Designing a minibinder for a fungal chromo domain

A tryptophan in a loop near the start of the target's chain is the landmark of this site. The target is a chromo domain-containing protein from Hirsutella rhossiliensis, possibly just one domain of it, and the binder is a helical protein of 91 residues. Nothing here is measured: all structures and outcomes are computed predictions.

Target: MQGEKLWAIEAILDSKRTKQKGFQYHILWRGFDLEQATWEPLQNVVNAHIAIRDFEKHSKNKPRPTKQEVQNARLQAQQDVEESEAME

Starting binder: MSEAEELLEEAYELFEEMVKNPDPDNEKLFNRFVKTLKKIFYLAGLNMRQLKEEIPKMRELYKKGEYVEEFSKILEQLKELVEEYDREMSQ

Computed backbone of the complex, before any changes:
Amino acid sequence: MQGEKLWAIEAILDSKRTKQKGFQYHILWRGFDLEQATWEPLQNVVNAHIAIRDFEKHSKNKPRPTKQEVQNARLQAQQDVEESEAME
Amino acid sequence: MSEAEELLEEAYELFEEMVKNPDPDNEKLFNRFVKTLKKIFYLAGLNMRQLKEEIPKMRELYKKGEYVEEFSKILEQLKELVEEYDREMSQ
């Protein structure tokens, strides 16, 4: 696994909504094991349309993001793109 | 040409400019490159968190002038992923 950067989603495994972190997806990354799956905020994966569609098709009892949560996630992702790496 | 392909082309152009006119103190060019990568990652639904974790390492490589192999590898990986994304979105 060392030295390869696999930037893509393999699958969405789960979803949840909490008071502190809001809506999140549990993401299996391509080339990583299930133990390395991570919970990601919506803004990090909002455009993973195929994975989201597949998850929603097979996971009827799990929460889905609201239109407002999607809209907020897109705004946060755009701010993230513009974020300076020189922290301050 | 798709938006993702346009962004990838821009990233290649910025990379080529870095190589052609090396100036490790010119962080403006590096910042534009990273911003373009972030746009691709956002658009294609890729691992933004991992990219963010890699940016400090990429910045260190850029400052040392030792970035060509790593940035080239990232761009080749993105080329494959953008082609896959475009193929999936056309279905």

That tryptophan, the target's W7, initially meets binder residues from helices 2, 3 and 4 and from the loop after helix 2. Binder helix 2 also lies against the target helix bearing D80 and V81. Each candidate is made from, and compared with, the best design so far, called the template. Changes always refer to the binder.

1. What does Q77E do? In binder helix 4, Q77 rests against the target's W7 and hydrogen-bonds to it and to the target's K5 backbone. Result: The change is predicted to be harmless, and the template stays. Glutamate keeps the interactions with W7 and reaches the target's E4 but loses the backbone bond, which therefore seems dispensable.

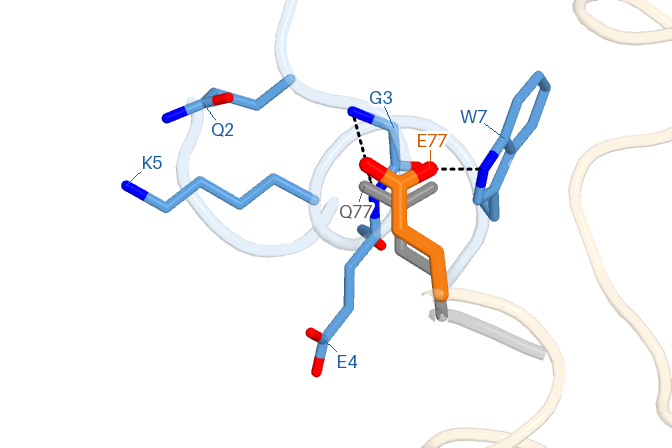
Q77E beside target E4, K5 and W7, with the old side chain gray, the new one orange and target residues blue. Each close-up shows one of several predicted models, with close polar atoms joined by dashes; a bond that most other predictions lack is treated as absent in the text.

2. How does E13R fare? E13, in binder helix 1, has no lasting contact with the target. Result: The effect is predicted to be neutral, so the change is dropped. Arginine makes no steady contact either, probably explaining why the charge reversal matters so little.

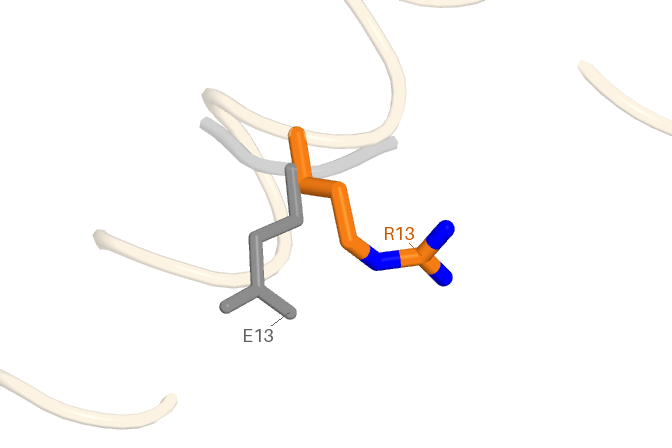
E13R, with no target residue near enough to show.

3. What follows from K35R/K63R/Q77K? K35, in helix 2, touches the target's V81 and forms a salt bridge with its E82. K63, in helix 3, is off the interface, and Q77 sits against the target's W7. Result: The set is predicted to be helpful and becomes the template. R35 keeps V81 without the salt bridge, R63 stays clear, and K77 touches W7 without hydrogen bonds. The binder's I74 and L78 now reach W7 too, so better nonpolar enclosure of the ring may be the reason, though no single change can be credited.

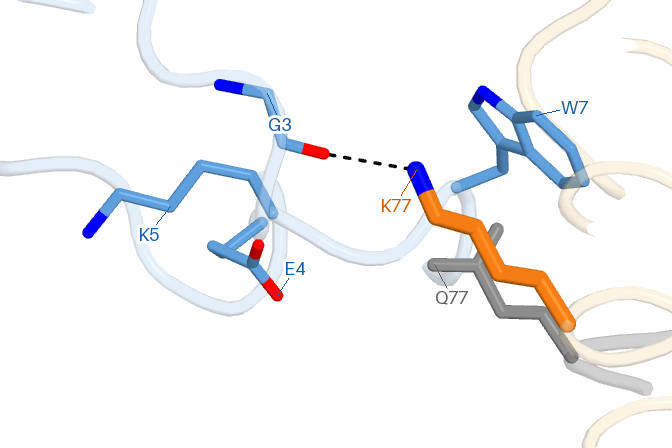
Q77K near target G3, E4, K5 and W7.

4. What about G45A/M48L? G45, in the binder loop, only grazes the target's I9, N47 and A48, while M48, in helix 3, brushes the target's N44. Result: This pair is predicted to be helpful and is carried forward. A45 settles against the target's N47 and A48, and L48 against its N44. The binder's R49 also gains a hydrogen bond to the target's W39 backbone. Both new side chains are less flexible and may firm up loose contacts, but their shares are unknown.

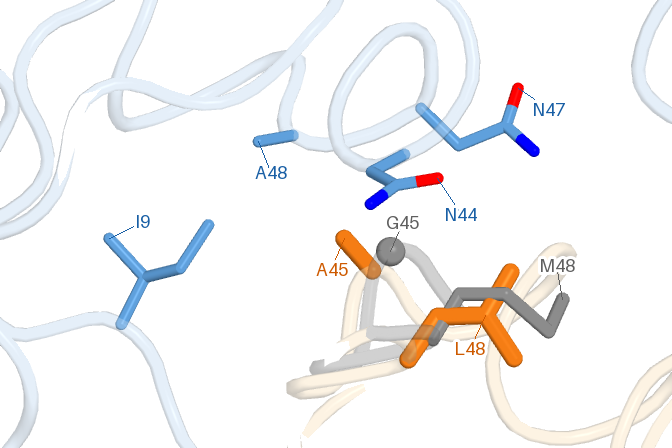
G45A/M48L with target I9, N44, N47 and A48.

5. How does Q50F/R59A compare? Both lie in helix 3, where Q50 now skims the target's L6 and W7 and R59 makes no steady contact. Result: The candidate is predicted to be harmful and is set aside. F50 contacts the target's K5 and W7, but K5 loses its salt bridge to the binder's E70 and its contact with the binder's K77. The ring may displace useful interactions, although R59A could contribute.

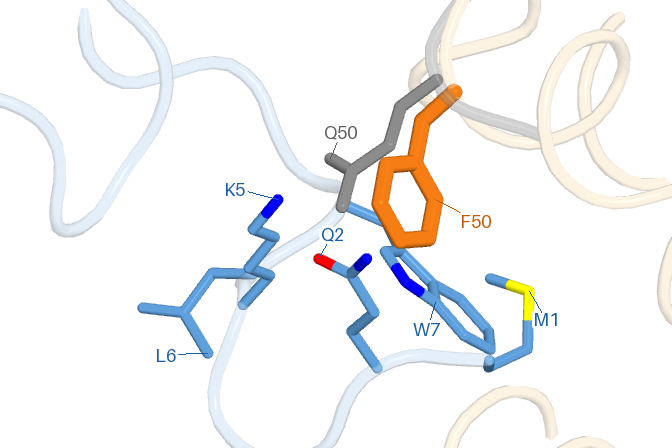
Q50F beside target K5, L6 and W7.

6. Does S90A matter? S90, at the end of binder helix 4, has no regular partner on the target. Result: It is predicted to be harmless, leaving the template as it is. Alanine generally suits helices, but it adds no contact, and so near the chain's end there may be little to stabilize.

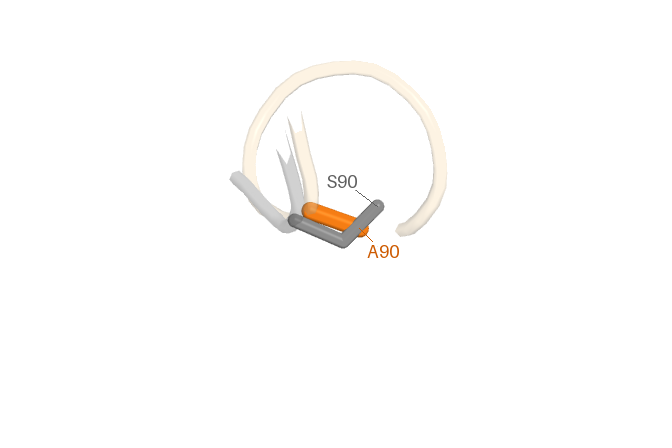
S90A, with no target residue close by.

7. What happens with K39Q/L78F/L81I? K39, in helix 2, leans on the target's V81, and the helix 4 leucines both touch its W7. Result: The combination is predicted to be very harmful and is discarded. The binder can no longer be placed reliably, so new contacts cannot be read. A bulkier phenylalanine and a beta-branched isoleucine might distort the pocket for W7, but K39Q cannot be cleared.

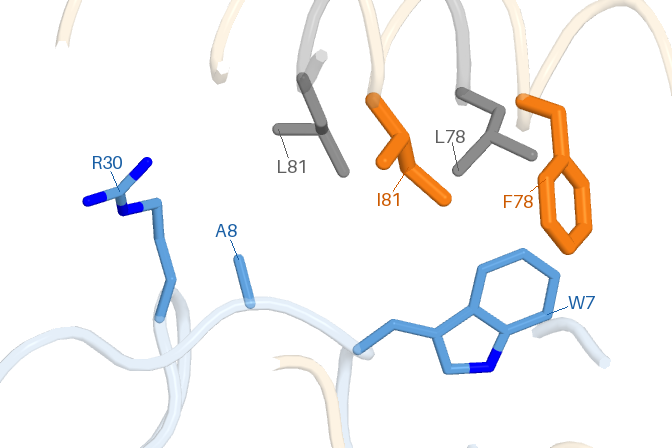
L78F/L81I near target W7, A8 and R30.

8. What is the effect of R49A/K77R? R49, in helix 3, forms a salt bridge with the target's E40 and hydrogen-bonds to its W39 backbone. K77 touches the target's K5 and W7. Result: Together they are predicted to be harmless, and the template is retained. A49 hardly reaches the target, while R77 keeps both contacts but brings its charge near the target's positive R30. The polar links of R49 appear expendable, unless R77 compensates.

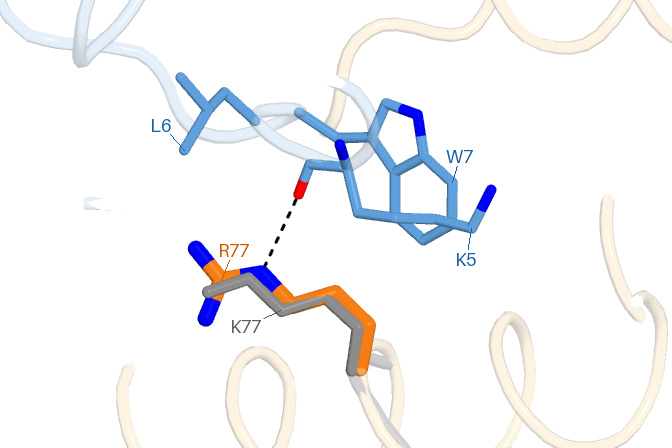
K77R alongside target K5, L6 and W7.

9. And N31H/Y85W? N31, in helix 2, touches the target's E88, and Y85, in helix 4, hydrogen-bonds to the target's N47 backbone. Result: A neutral effect is predicted, and neither change is kept. H31 preserves its contact, whereas W85 only brushes N47. The lost tyrosine hydrogen bond apparently contributes little.

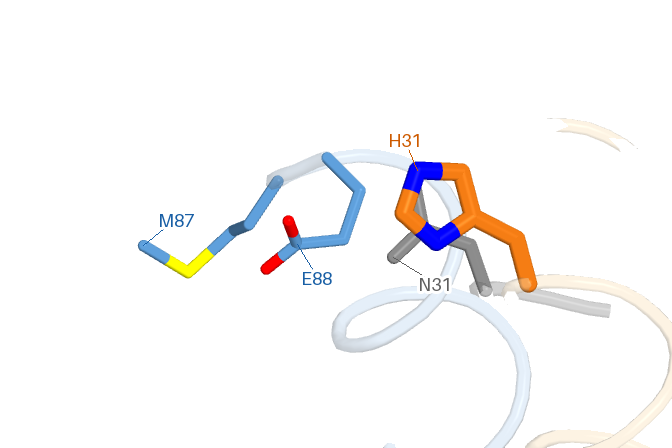
N31H next to target M87 and E88.

10. What does A44M do? A44, late in binder helix 2, makes no steady contact with the target. Result: This change is predicted to be helpful and enters the template. Methionine makes no steady contact either, so direct interaction does not explain the gain. It may adjust the binder's own packing: the binder's K28 now reaches the target's E88 and its K38 engages the target's D80, although Y42 and A45 in the binder give up some contacts.

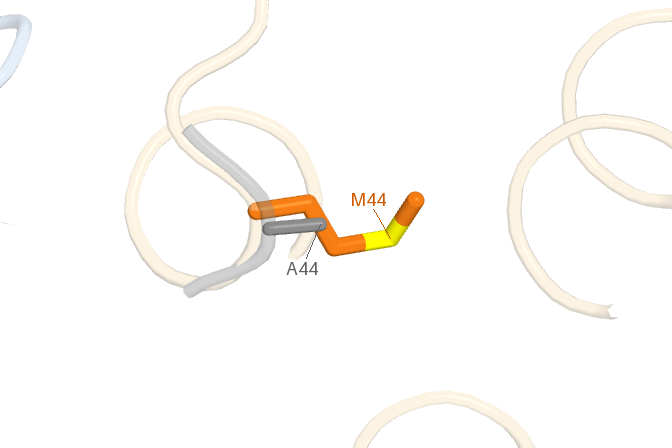
A44M, with no target residue within drawing range.

11. How does R35F/E84W fare? R35 now lies against the target's V81 and forms a salt bridge with its E85. E84, in helix 4, pairs with the target's R30. Result: The prediction is that the pair is very harmful, and it is rejected. F35 touches the target's V81, S84 and E85, while W84 has no steady partner. Neither ring can replace a salt bridge, and the binder's K38 loses its hydrogen bond to the target's D80. Lost charge pairing is a likely cause.

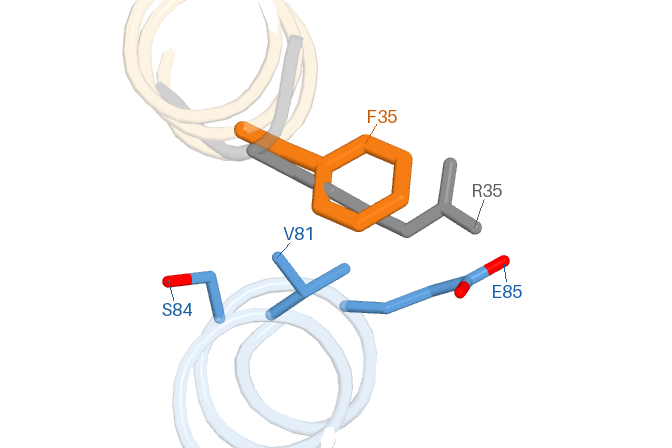
R35F against target V81, S84 and E85.

12. What comes of A45D/R49L/E80Q? A45 touches the target's A48, R49 engages the target's W39 and E40, and the binder's E80, in helix 4, is off the interface. Result: These changes are predicted to be very harmful and go no further. D45 hydrogen-bonds to the backbone of the target's N47 and A48, L49 shifts to its P41 and N44, and Q80 stays clear. The binder's K38 loses its salt bridge to the target's D80. Since the candidate with R49A was tolerated, the cost of burying an aspartate is a likelier explanation than losing the arginine.

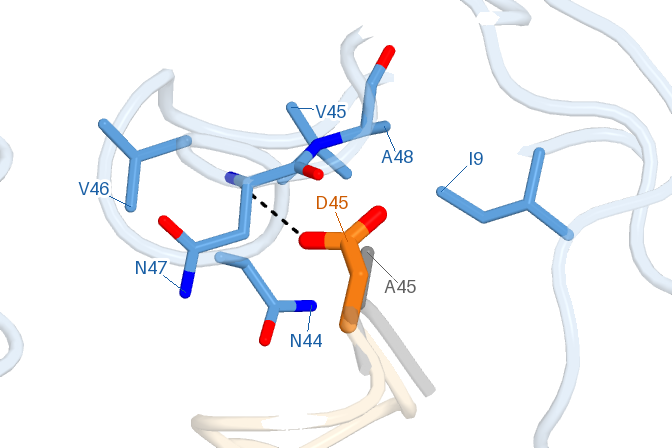
A45D among target N44, V45, N47 and A48.

13. What about L78S/L81I/E84G, all in helix 4? The leucines flank the target's W7, and E84 pairs with its R30. Result: The trio is predicted to be very harmful, so the template stands. S78 scarcely reaches W7, I81 still touches it, and G84 has no partner. Thinner cover for the ring, a lost salt bridge and a helix-weakening glycine could all contribute. L81I also appeared in candidate 7, which makes it suspect without isolating it.

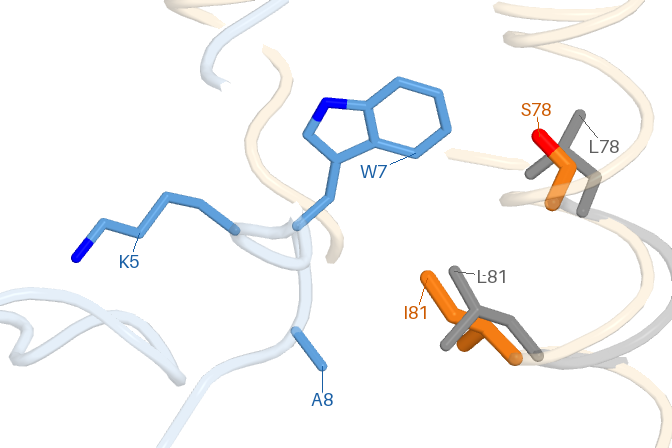
L78S/L81I around target K5, W7 and A8.

14. How does Y42F/L46G/Y67F compare? Y42, in helix 2, hydrogen-bonds to the target's Q43 and D80 and nestles among its N44, A77 and V81. L46, in the loop, touches the target's W7 and A8, while Y67, in helix 4, has no steady contact. Result: This candidate is predicted to be very harmful and is not adopted. F42 keeps a backbone bond to the target's N47 but loses the bonds to Q43 and D80. G46 leaves only glancing contacts, and F67 makes none that last. Either the missing hydroxyl or the missing leucine side chain could account for the damage.

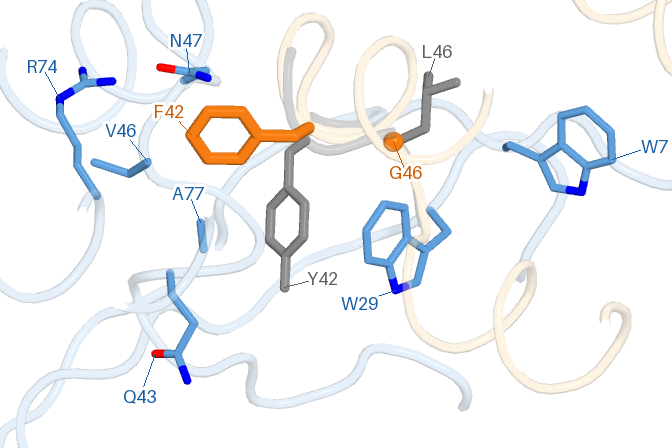
Y42F/L46G with target W7, Q43, N47 and A77.

15. What does I74M/K77Q/E88L do in helix 4? I74 and K77 touch the target's W7, and the binder's E88 grazes the target's I50. Result: All three together are predicted to be harmless, and the template is unchanged. M74 and Q77 maintain contact with W7, and L88 meets I50 to no evident benefit. This edge of the pocket seems to accept varied side chains.

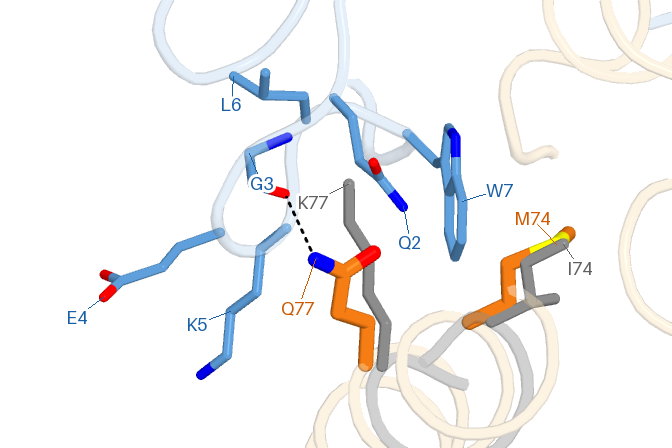
I74M/K77Q near target K5, L6 and W7.

16. What follows from N47F/I74P? The binder's loop residue N47 shares a backbone hydrogen bond with the target's W7 and fits against W7 and W29. I74 also touches W7. Result: The two are predicted to be very harmful and are dropped. No dependable placement of the binder emerges. Proline may disrupt helix 4, phenylalanine may crowd the tryptophans, or both.

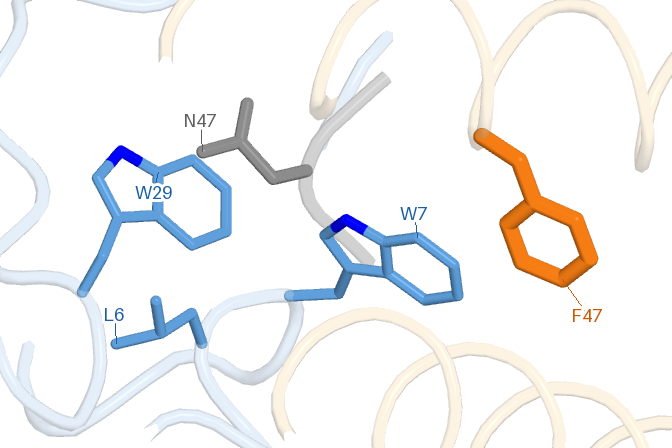
N47F, overlaid on the template's pose, beside target L6, W7 and W29.

17. How does F41T fare? F41, in binder helix 2, rests against the target's W7. Result: The change is predicted to be harmful and is left out. Threonine makes no steady contact, and the binder's K38 and Y42 lose hydrogen bonds to the target's D80 and Q43, respectively. The large ring probably both cradles W7 and steadies its neighbours.

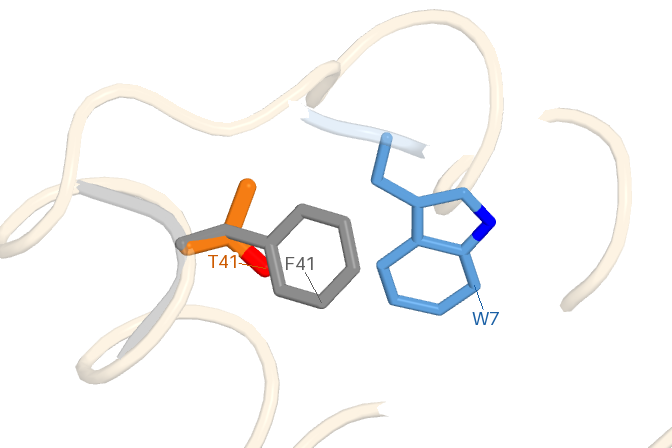
F41T opposite target W7.

18. What happens with K28I/Q50Y/K52E? K28, in helix 2, touches the target's E88. In helix 3, Q50 touches the target's W7 and K52 forms a salt bridge with its D80. Result: The set is predicted to be harmful, and the template remains. Y50 contacts the target's M1 and W7, but I28 and E52 lose their partners, and the binder's K38 also lets go of D80. Removing positive charge opposite an acidic helix is a plausible cause, though the ring at position 50 may share the blame.

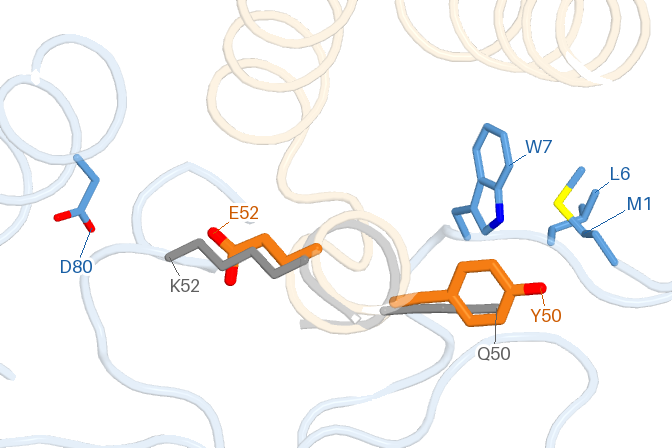
Q50Y/K52E with target M1, L6, W7 and D80.

The best design overall is candidate 10, which carries K35R/A44M/G45A/M48L/K63R/Q77K. It is predicted to be far better than the starting binder, and its interface is modelled with confidence.

Final binder: MSEAEELLEEAYELFEEMVKNPDPDNEKLFNRFVRTLKKIFYLMALNLRQLKEEIPKMRELYRKGEYVEEFSKILEKLKELVEEYDREMSQ

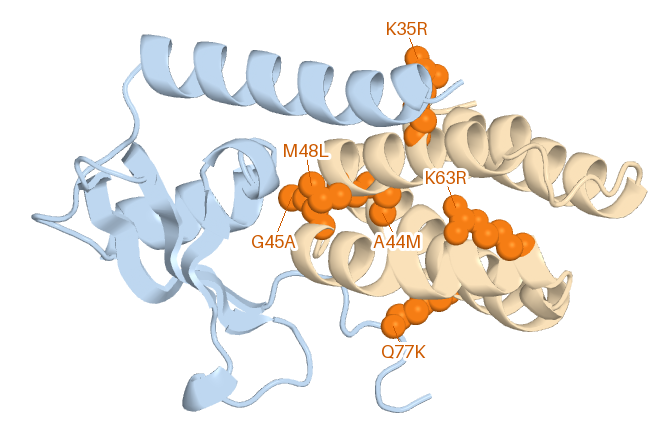
The final complex, with the target pale blue, the binder pale orange and side chains that differ from the start as orange spheres.

What does this target want? The predictions favor a nonpolar pocket around its W7, built from the binder's F41, L46, I74, L78 and L81, with the binder's N47 supplying a backbone hydrogen bond. They also favor positive side chains at binder positions 28, 32, 35, 38 and 52, facing the target's D80, E85 and E88, and an acidic residue at binder position 84 for the target's R30. Binder position 42 appears to want tyrosine, whose hydroxyl can link the target's Q43 and D80. A small alanine at binder position 45, leucine at 48 and methionine at 44 complete the favored arrangement, while position 77 accepts several long polar side chains.

The predictions argue against shrinking or reshaping the pocket residues, putting proline or glycine into helix 4, adding charge at binder position 45, placing a ring at 50, or stripping the charges that face the acidic helix. Most of these cautions rest on combined changes, and only F41T and A44M isolate a loss or a gain to one position.